User: The target is a cupin domain-containing protein from Paenibacillus taichungensis: MKLFVNSVKYVDFHWHKEVEIVYVLQGSIIMYLDQKQYTLHEDDVIVVNSMSVHKIERTNQDNVLLTLQFGPELLNTNAFIFCNSALNNDGDKLRLTSIKQNLAQMVWEINKKTKGYRSYTIGRLQTL

The starting minibinder is: NQPLLFLEALKKGFKILKSNRSYFRTDKDDGRKYFKALVKLDDGSVFVVVFYKNEDGQFEFTFYDEDQ

Here is the predicted structure of the unmutated complex.
């Protein structure tokens, strides 16, 4: 389980075994995932499934991304896609707020590395 | 608890890092480059956010609470 921040200019098409959750702390990015284009703004989240081909580009704004990567064995289901800027209903806005709160709690738990933090983090991911 | 404060501290801390990239130090225990950011939040709490640059150019991080 790997948790980090970075800024992205360009990451060409690639894939990996890890499931990847990307949360936009600041700015915006363009992600190409499974032949679709997503523009993600601040507070948006996207999940990249294991082995899914993806590319990331910056916009005209600098970005700060919070990224969590983990082995697919920790989730027994296909990952799912969340994107605020593509959604037109209030229920999805409430879900994104709940996801942000859960991500913040996961960041705290991973940072403290308390006993069982991996299991707690997986439990939160499964409730998304 | 206020877990959203950790995201705000992280965001503010990384802005400080981006403005001060030449101030990285080397950790004596593991040789990693690190940067400490002192972050004051709107509620008056103070965090130190320590960023560690990894081999892939990504920043792992740790929080410390400096409030008494």
């Amino acid at each position: 389980m790997k948790l980090f921040v970075n800024s992205v200019k360009y990451v060409d098409f690639h894939w990996h075994k890890e499931v990847e959750i990307v949360y936009v702390l600041q700015g915006s990015i363009i992600m190409y995932l499974d032949q679709k284009q997503y523009t993600l703004h601040e507070d948006d989240v996207i999940v990249v499934n294991s082995m899914s081909v993806h590319k990331i580009e910056r916009t005209n704004q600098d970005n700060v991304l919070l990224t969590l990567q983990f082995g697919p064995e920790l989730l027994n289901t296909n990952a799912f896609i969340f994107c605020n800027s593509a959604l037109n209903n209030d229920g999805d806005k409430l879900r994104l707020t709940s996801i942000k709160q859960n991500l913040a709690q996961m960041v705290w738990e991973i940072n403290k590395k308390t006993k069982g933090y991996r299991s707690y983090t997986i439990g939160r991911l499964q409730t998304l | 608890n206020q877990p959203l404060l950790f995201l705000e501290a992280l965001k503010k801390g990384f802005k400080i890092l981006k403005s001060n990239r030449s101030y990285f130090r080397t950790d004596k225990d593991d040789g990693r480059k690190y940067f400490k950011a002192l972050v004051k939040l709107d509620d008056g709490s103070v965090f130190v956010v320590v960023f560690y640059k990894n081999e892939d150019g990504q920043f792992e991080f740790t929080f410390y609470d400096e409030d008494q």

How does it sit?

Model: Its first helix lays P3, L4, F6 and L7 against the target helix spanning K100 to W108. Binder K11 pairs with target E42, and binder F14 covers target V5, N6 and V64. On the binder's fourth strand, F59 hydrogen-bonds backbone to backbone with target V5, while F61 nestles among target L3, F4, V5, L66 and V107. All structures and outcomes here are computed predictions about the interface, not measurements.

User: With that as the reference, is F14L with F61Y a predicted gain, loss or neutral for binding?

Model: A large loss. No reliable pose emerges. Both phenylalanines touch target V5 in the reference, so shrinking one or adding a hydroxyl to the other may spoil that hydrophobic fit.

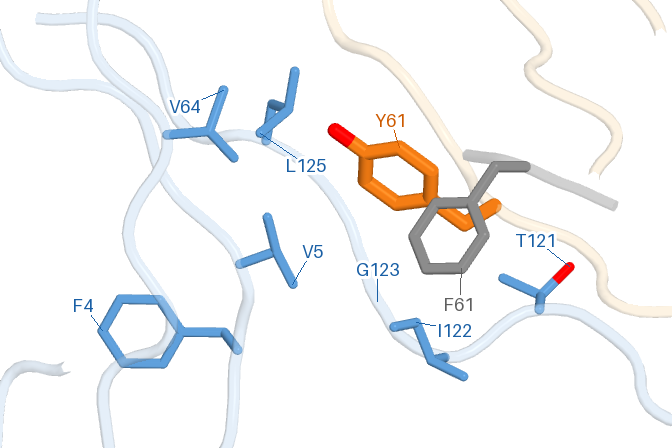
F61Y near target F4, V5 and V64, with the old side chain gray, the new orange and target residues blue. Here and below, any dashes link polar atoms that lie close in one sampled model; the discussion ignores those that don't recur across predictions.

User: Is Q2K with D56E predicted to bind less well than the reference?

Model: No, better, and this design becomes the reference. Binder E56 keeps the salt bridge to target K2, perhaps reaching it more comfortably, while binder position 2 makes no lasting contact. Binder P3 and L4 gain target W108 and A104, respectively.

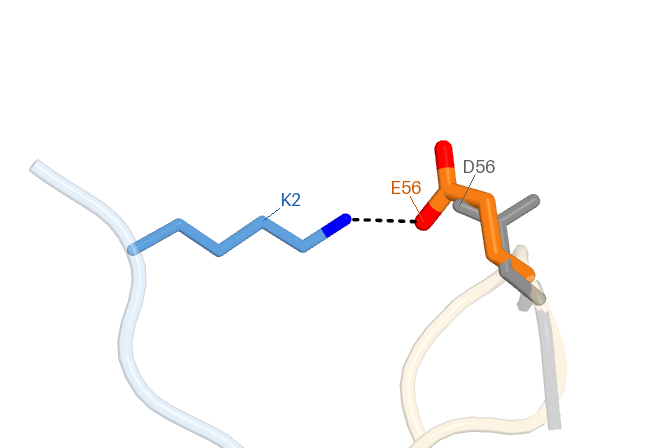
D56E beside target K2.

User: Does F6L with F24I impair predicted binding?

Model: Yes, severely. Binder L6 retains target W108 and adds V107, and position 24 stays off the interface, so the contacts offer no explanation.

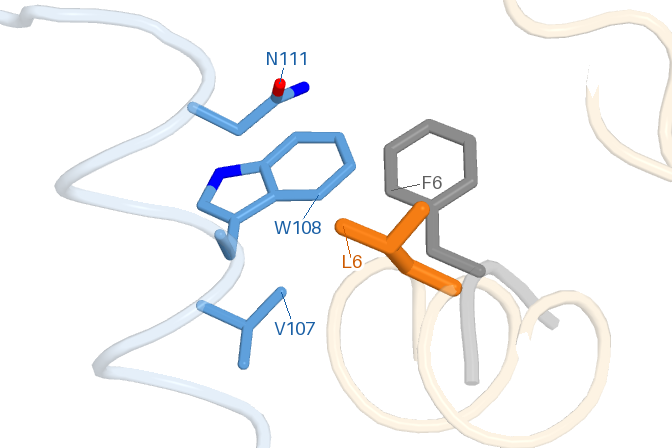
F6L near target V107, W108 and N111.

User: How would you label predicted binding for L10W, N54F and Q58V?

Model: A large loss, with no dependable pose. Tryptophan may crowd target V5 and L25, and valine cannot reproduce glutamine's side-chain hydrogen bonding near target K2.

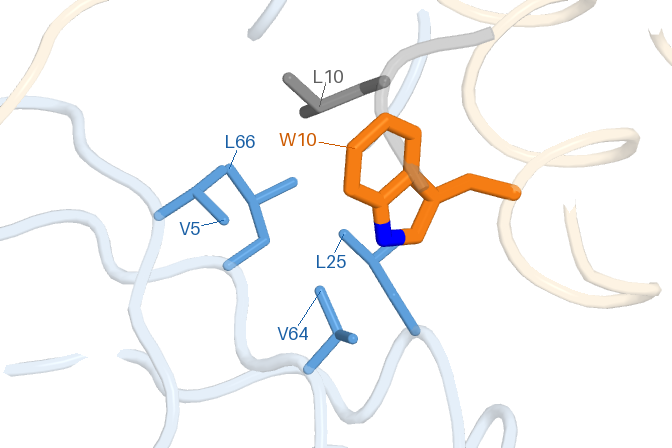
L10W overlaid on the reference pose, near target V5 and L25.

User: Should F14Y, F59Q and F63Q bind less well?

Model: Yes, far less well in the prediction. Binder Q59 bonds to the backbone of target N6 instead of V5, Y14 loses target N6, and Q63 only grazes target N111. The strand pairing may have slipped.

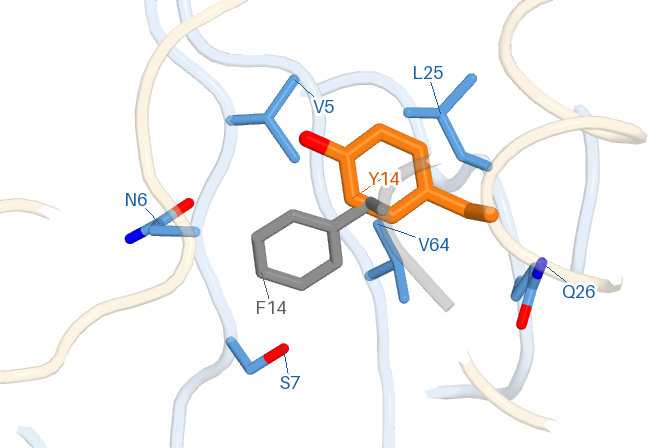
F14Y near target V5, N6 and V64.

User: Do K11Y, K15T and Q58D hurt modelled binding?

Model: Yes, greatly, leaving the pose uncertain. Tyrosine removes the charge that pairs with target E42, and the shorter threonine and aspartate may miss the hydrogen bonds to target Q26 and K2.

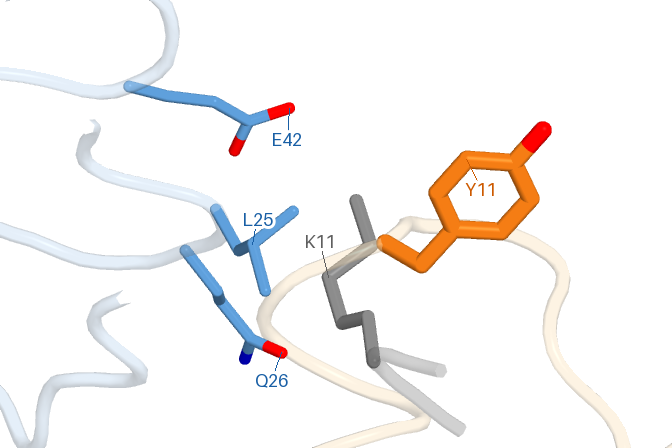
K11Y overlaid on the reference pose, near target L25, Q26 and E42.

User: Gain, loss or neutral for K11R with L38H?

Model: A predicted loss. Arginine preserves lysine's contacts, including the salt bridge to target E42, and binder H38 has no stable target partner. Binder P3 loses target W108, but the cause is unclear.

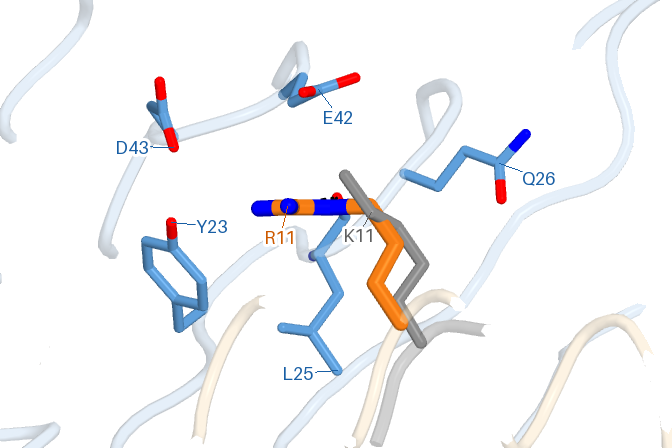
K11R near target L25, Q26 and E42.

User: Is L10F with F59Q expected to bind more weakly?

Model: Yes, much more weakly. Binder F10 trades target L25 for V107, and the binder shifts, with F61 taking over the backbone bond to target V5. The salt bridge and hydrogen bond to target K2 vanish, suggesting a misaligned strand.

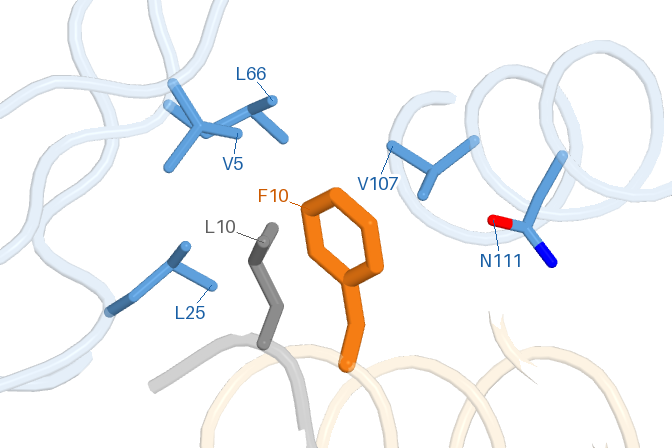
L10F near target V5, L25 and V107.

User: Do K11P, K15R and E60N impair predicted binding?

Model: Yes, badly, and no convincing pose remains. Proline cannot form the salt bridge to target E42 and, lacking a backbone amide hydrogen, probably disrupts the binder's helix.

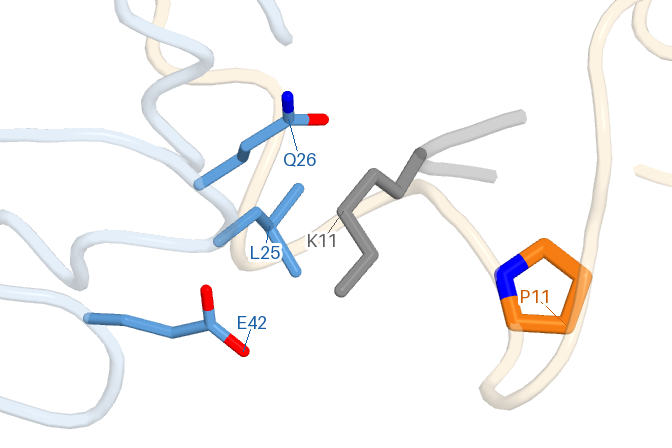
K11P overlaid on the reference pose, near target L25, Q26 and E42.

User: Which label fits N1Y with L4S?

Model: A loss in predicted binding. Binder L4 rests against target K100, Q101 and A104, whereas serine merely brushes A104. Binder Y1 adds no lasting contact, so reduced packing is a plausible cause.

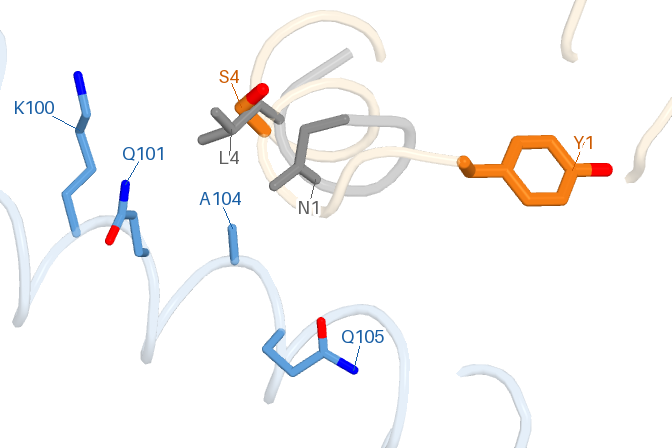
L4S and N1Y, with target K100, Q101 and A104.

User: Does P3Y with K11R bind less well in the model?

Model: Yes, far less well. Binder Y3 keeps proline's partners, but R11 loses target E42 and Q26, and binder Q58 loses its hydrogen bond to target K2. Those missing polar links may contribute.

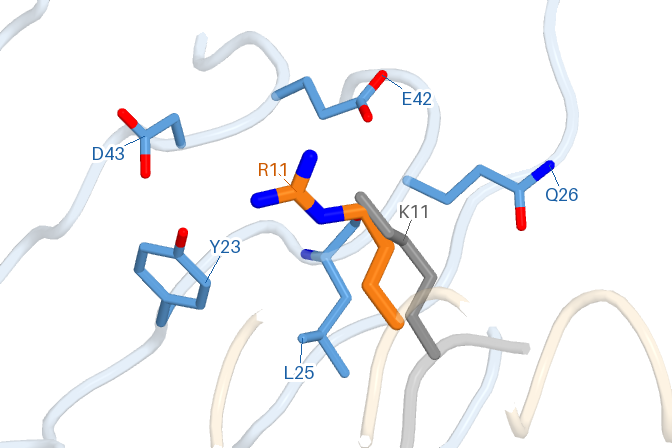
K11R with target L25, Q26 and E42.

User: Do L5K, F6L and F14Y impair predicted binding?

Model: No, they improve it, and this design becomes the reference. Binder Y14 keeps phenylalanine's packing and adds hydrogen bonds to target S7, including its backbone. Binder L6 still meets target W108, while K5 stays off the interface. The new hydroxyl plausibly helps, though no mutation is isolated, and F14Y and F6L each also appear in a much poorer design.

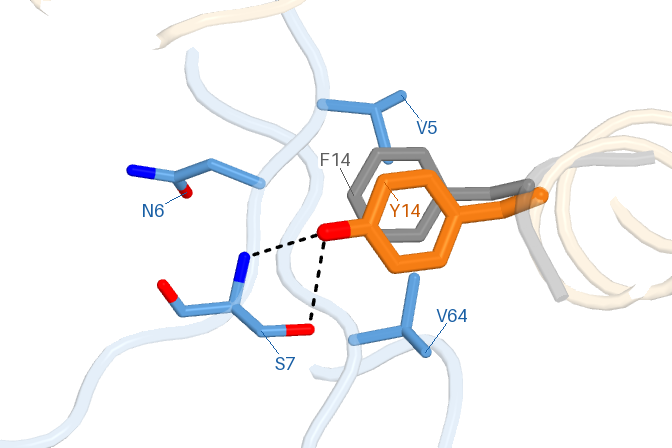
F14Y near target V5, N6, S7 and V64.

User: Are K11R, T26P and Y34L a gain, loss or neutral?

Model: A large predicted loss. Binder R11 keeps the salt bridge to target E42, and the other sites have no stable target contact. Both lie in binder strands, so proline or the lost aromatic ring may unsettle the fold.

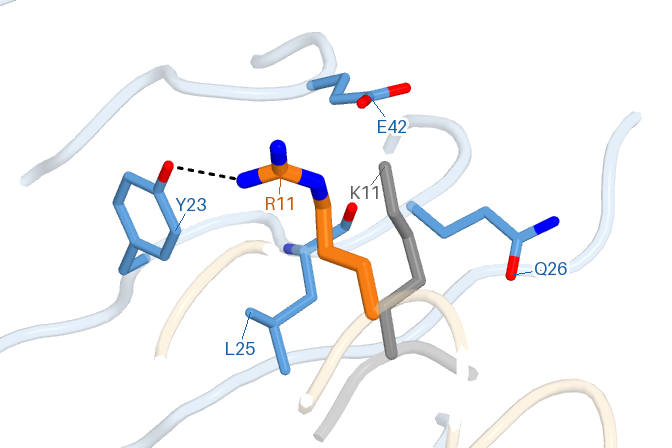
K11R beside target Y23, L25, Q26 and E42.

User: Would E56D, F59Y and F61T bind less well than the reference?

Model: Yes, predicted binding is far weaker. Binder T61 retains only target V5 from phenylalanine's broad hydrophobic patch, and takes the backbone bond from position 59. The pose moves and binder D56 loses target K2. Threonine is probably too small to anchor the strand.

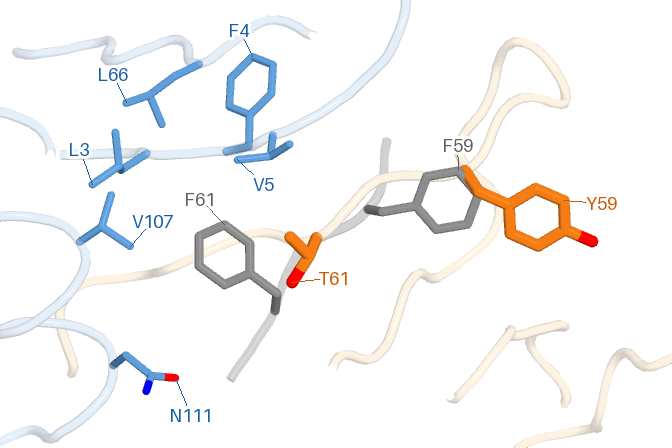
F61T and F59Y, with target F4, V5, L66 and V107.

User: Do L10I, K15L and I16A harm modelled binding?

Model: No, it stays about the same, and the reference stands. Binder I10 touches the target lightly, as leucine does, and A16 stays clear. Binder L15 replaces a hydrogen bond to target Q26 with packing, apparently a fair exchange.

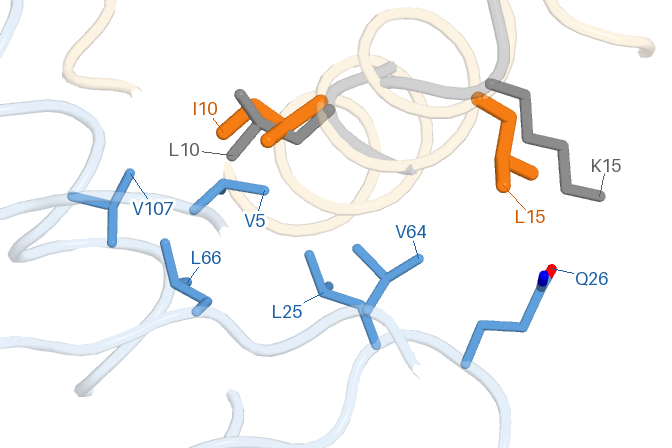
L10I and K15L, with target V5, L25 and Q26.

User: How would you label K11R, K15L and S45T?

Model: Neutral for predicted binding, so they are not carried forward. Binder R11 gives up target E42 but gains packing against L25 and a hydrogen bond to Q26, which may compensate. Binder L15 also leans on target Q26.

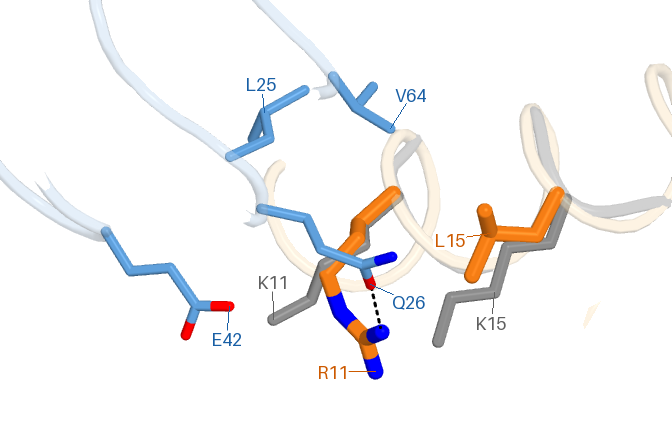
K11R and K15L near target L25, Q26 and E42.

User: Are Y14T, Q58Y and F63Q expected to bind less well?

Model: Yes, by a wide margin. Binder T14 reaches target Q26 but loses the S7 bonds, Y58 loses target K2, and Q63 gives up packing against target W108, N111 and K112. The binder shifts, perhaps because several anchors go at once.

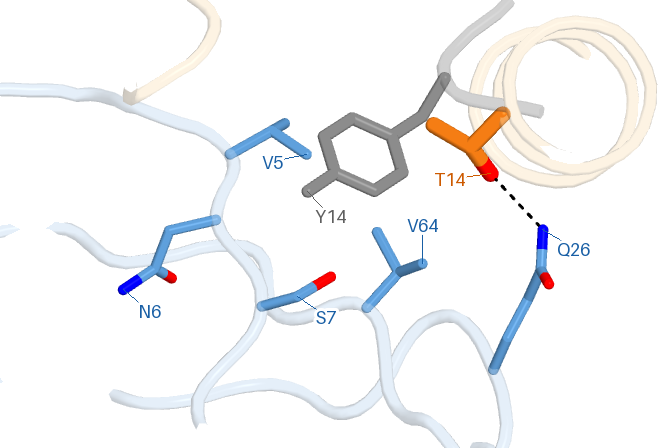
Y14T near target S7, Q26 and V64.

User: Do L4F, F59L and D65N impair predicted binding?

Model: Yes, heavily. Binder F4 and L59 keep their predecessors' contacts, while N65 loses only glancing ones. Yet the pose changes, separating binder F61 from target V5 and breaking binder Q58's bond to target K2. Which mutation drives this is unclear.

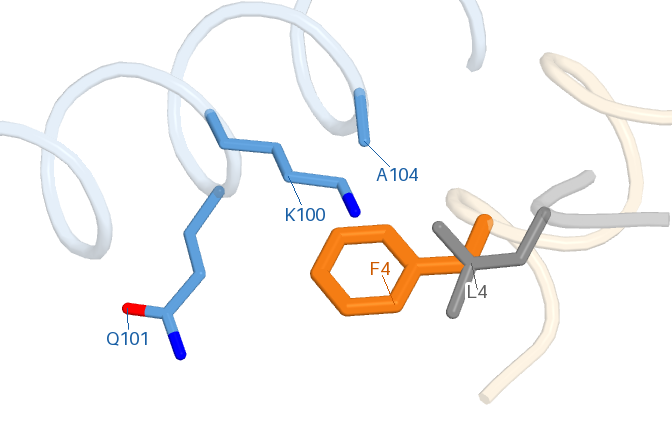
L4F beside target K100, Q101 and A104.

User: Which design is best overall?

Model: The one carrying Q2K, L5K, F6L, F14Y and D56E, predicted to bind better than the start, with a confidently modelled interface: NKPLKLLEALKKGYKILKSNRSYFRTDKDDGRKYFKALVKLDDGSVFVVVFYKNEEGQFEFTFYDEDQ

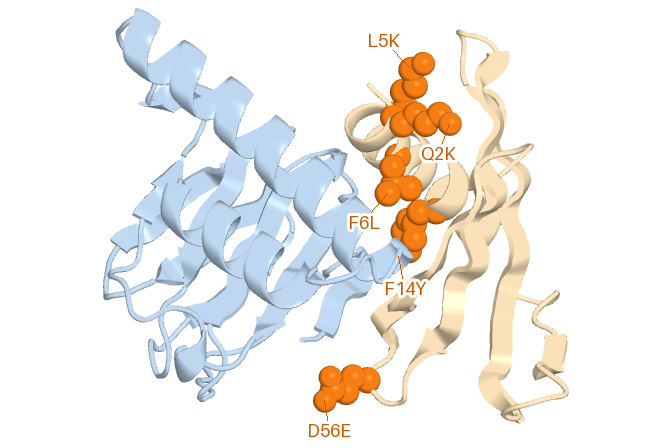
The final complex, with the target pale blue, the binder pale orange and mutated side chains as orange spheres.

User: What does this target want from a binder?

Model: The predictions favor a helix and strand sharing a hydrophobic surface, edged with polar links. On the binder's helix, that means nonpolar P3, L4, L6 and L7 against the target helix, lysine at 11 by target E42, and tyrosine at 14 reaching target S7. Positions 10 and 15 tolerate isoleucine and leucine, respectively.

Along the binder's strand and preceding loop, they favor E56 and Q58 by target K2, and phenylalanines at 59, 61 and 63: F59 pairing with target V5, F61 covering the patch around target L66 and V107, and F63 meeting target W108 and N111.

They disfavor designs that replace those phenylalanines, put aromatics at 10, shrink 4 or 14, or introduce proline mid-helix or in a strand. Since the mutations come in groups, each single-position preference remains an inference.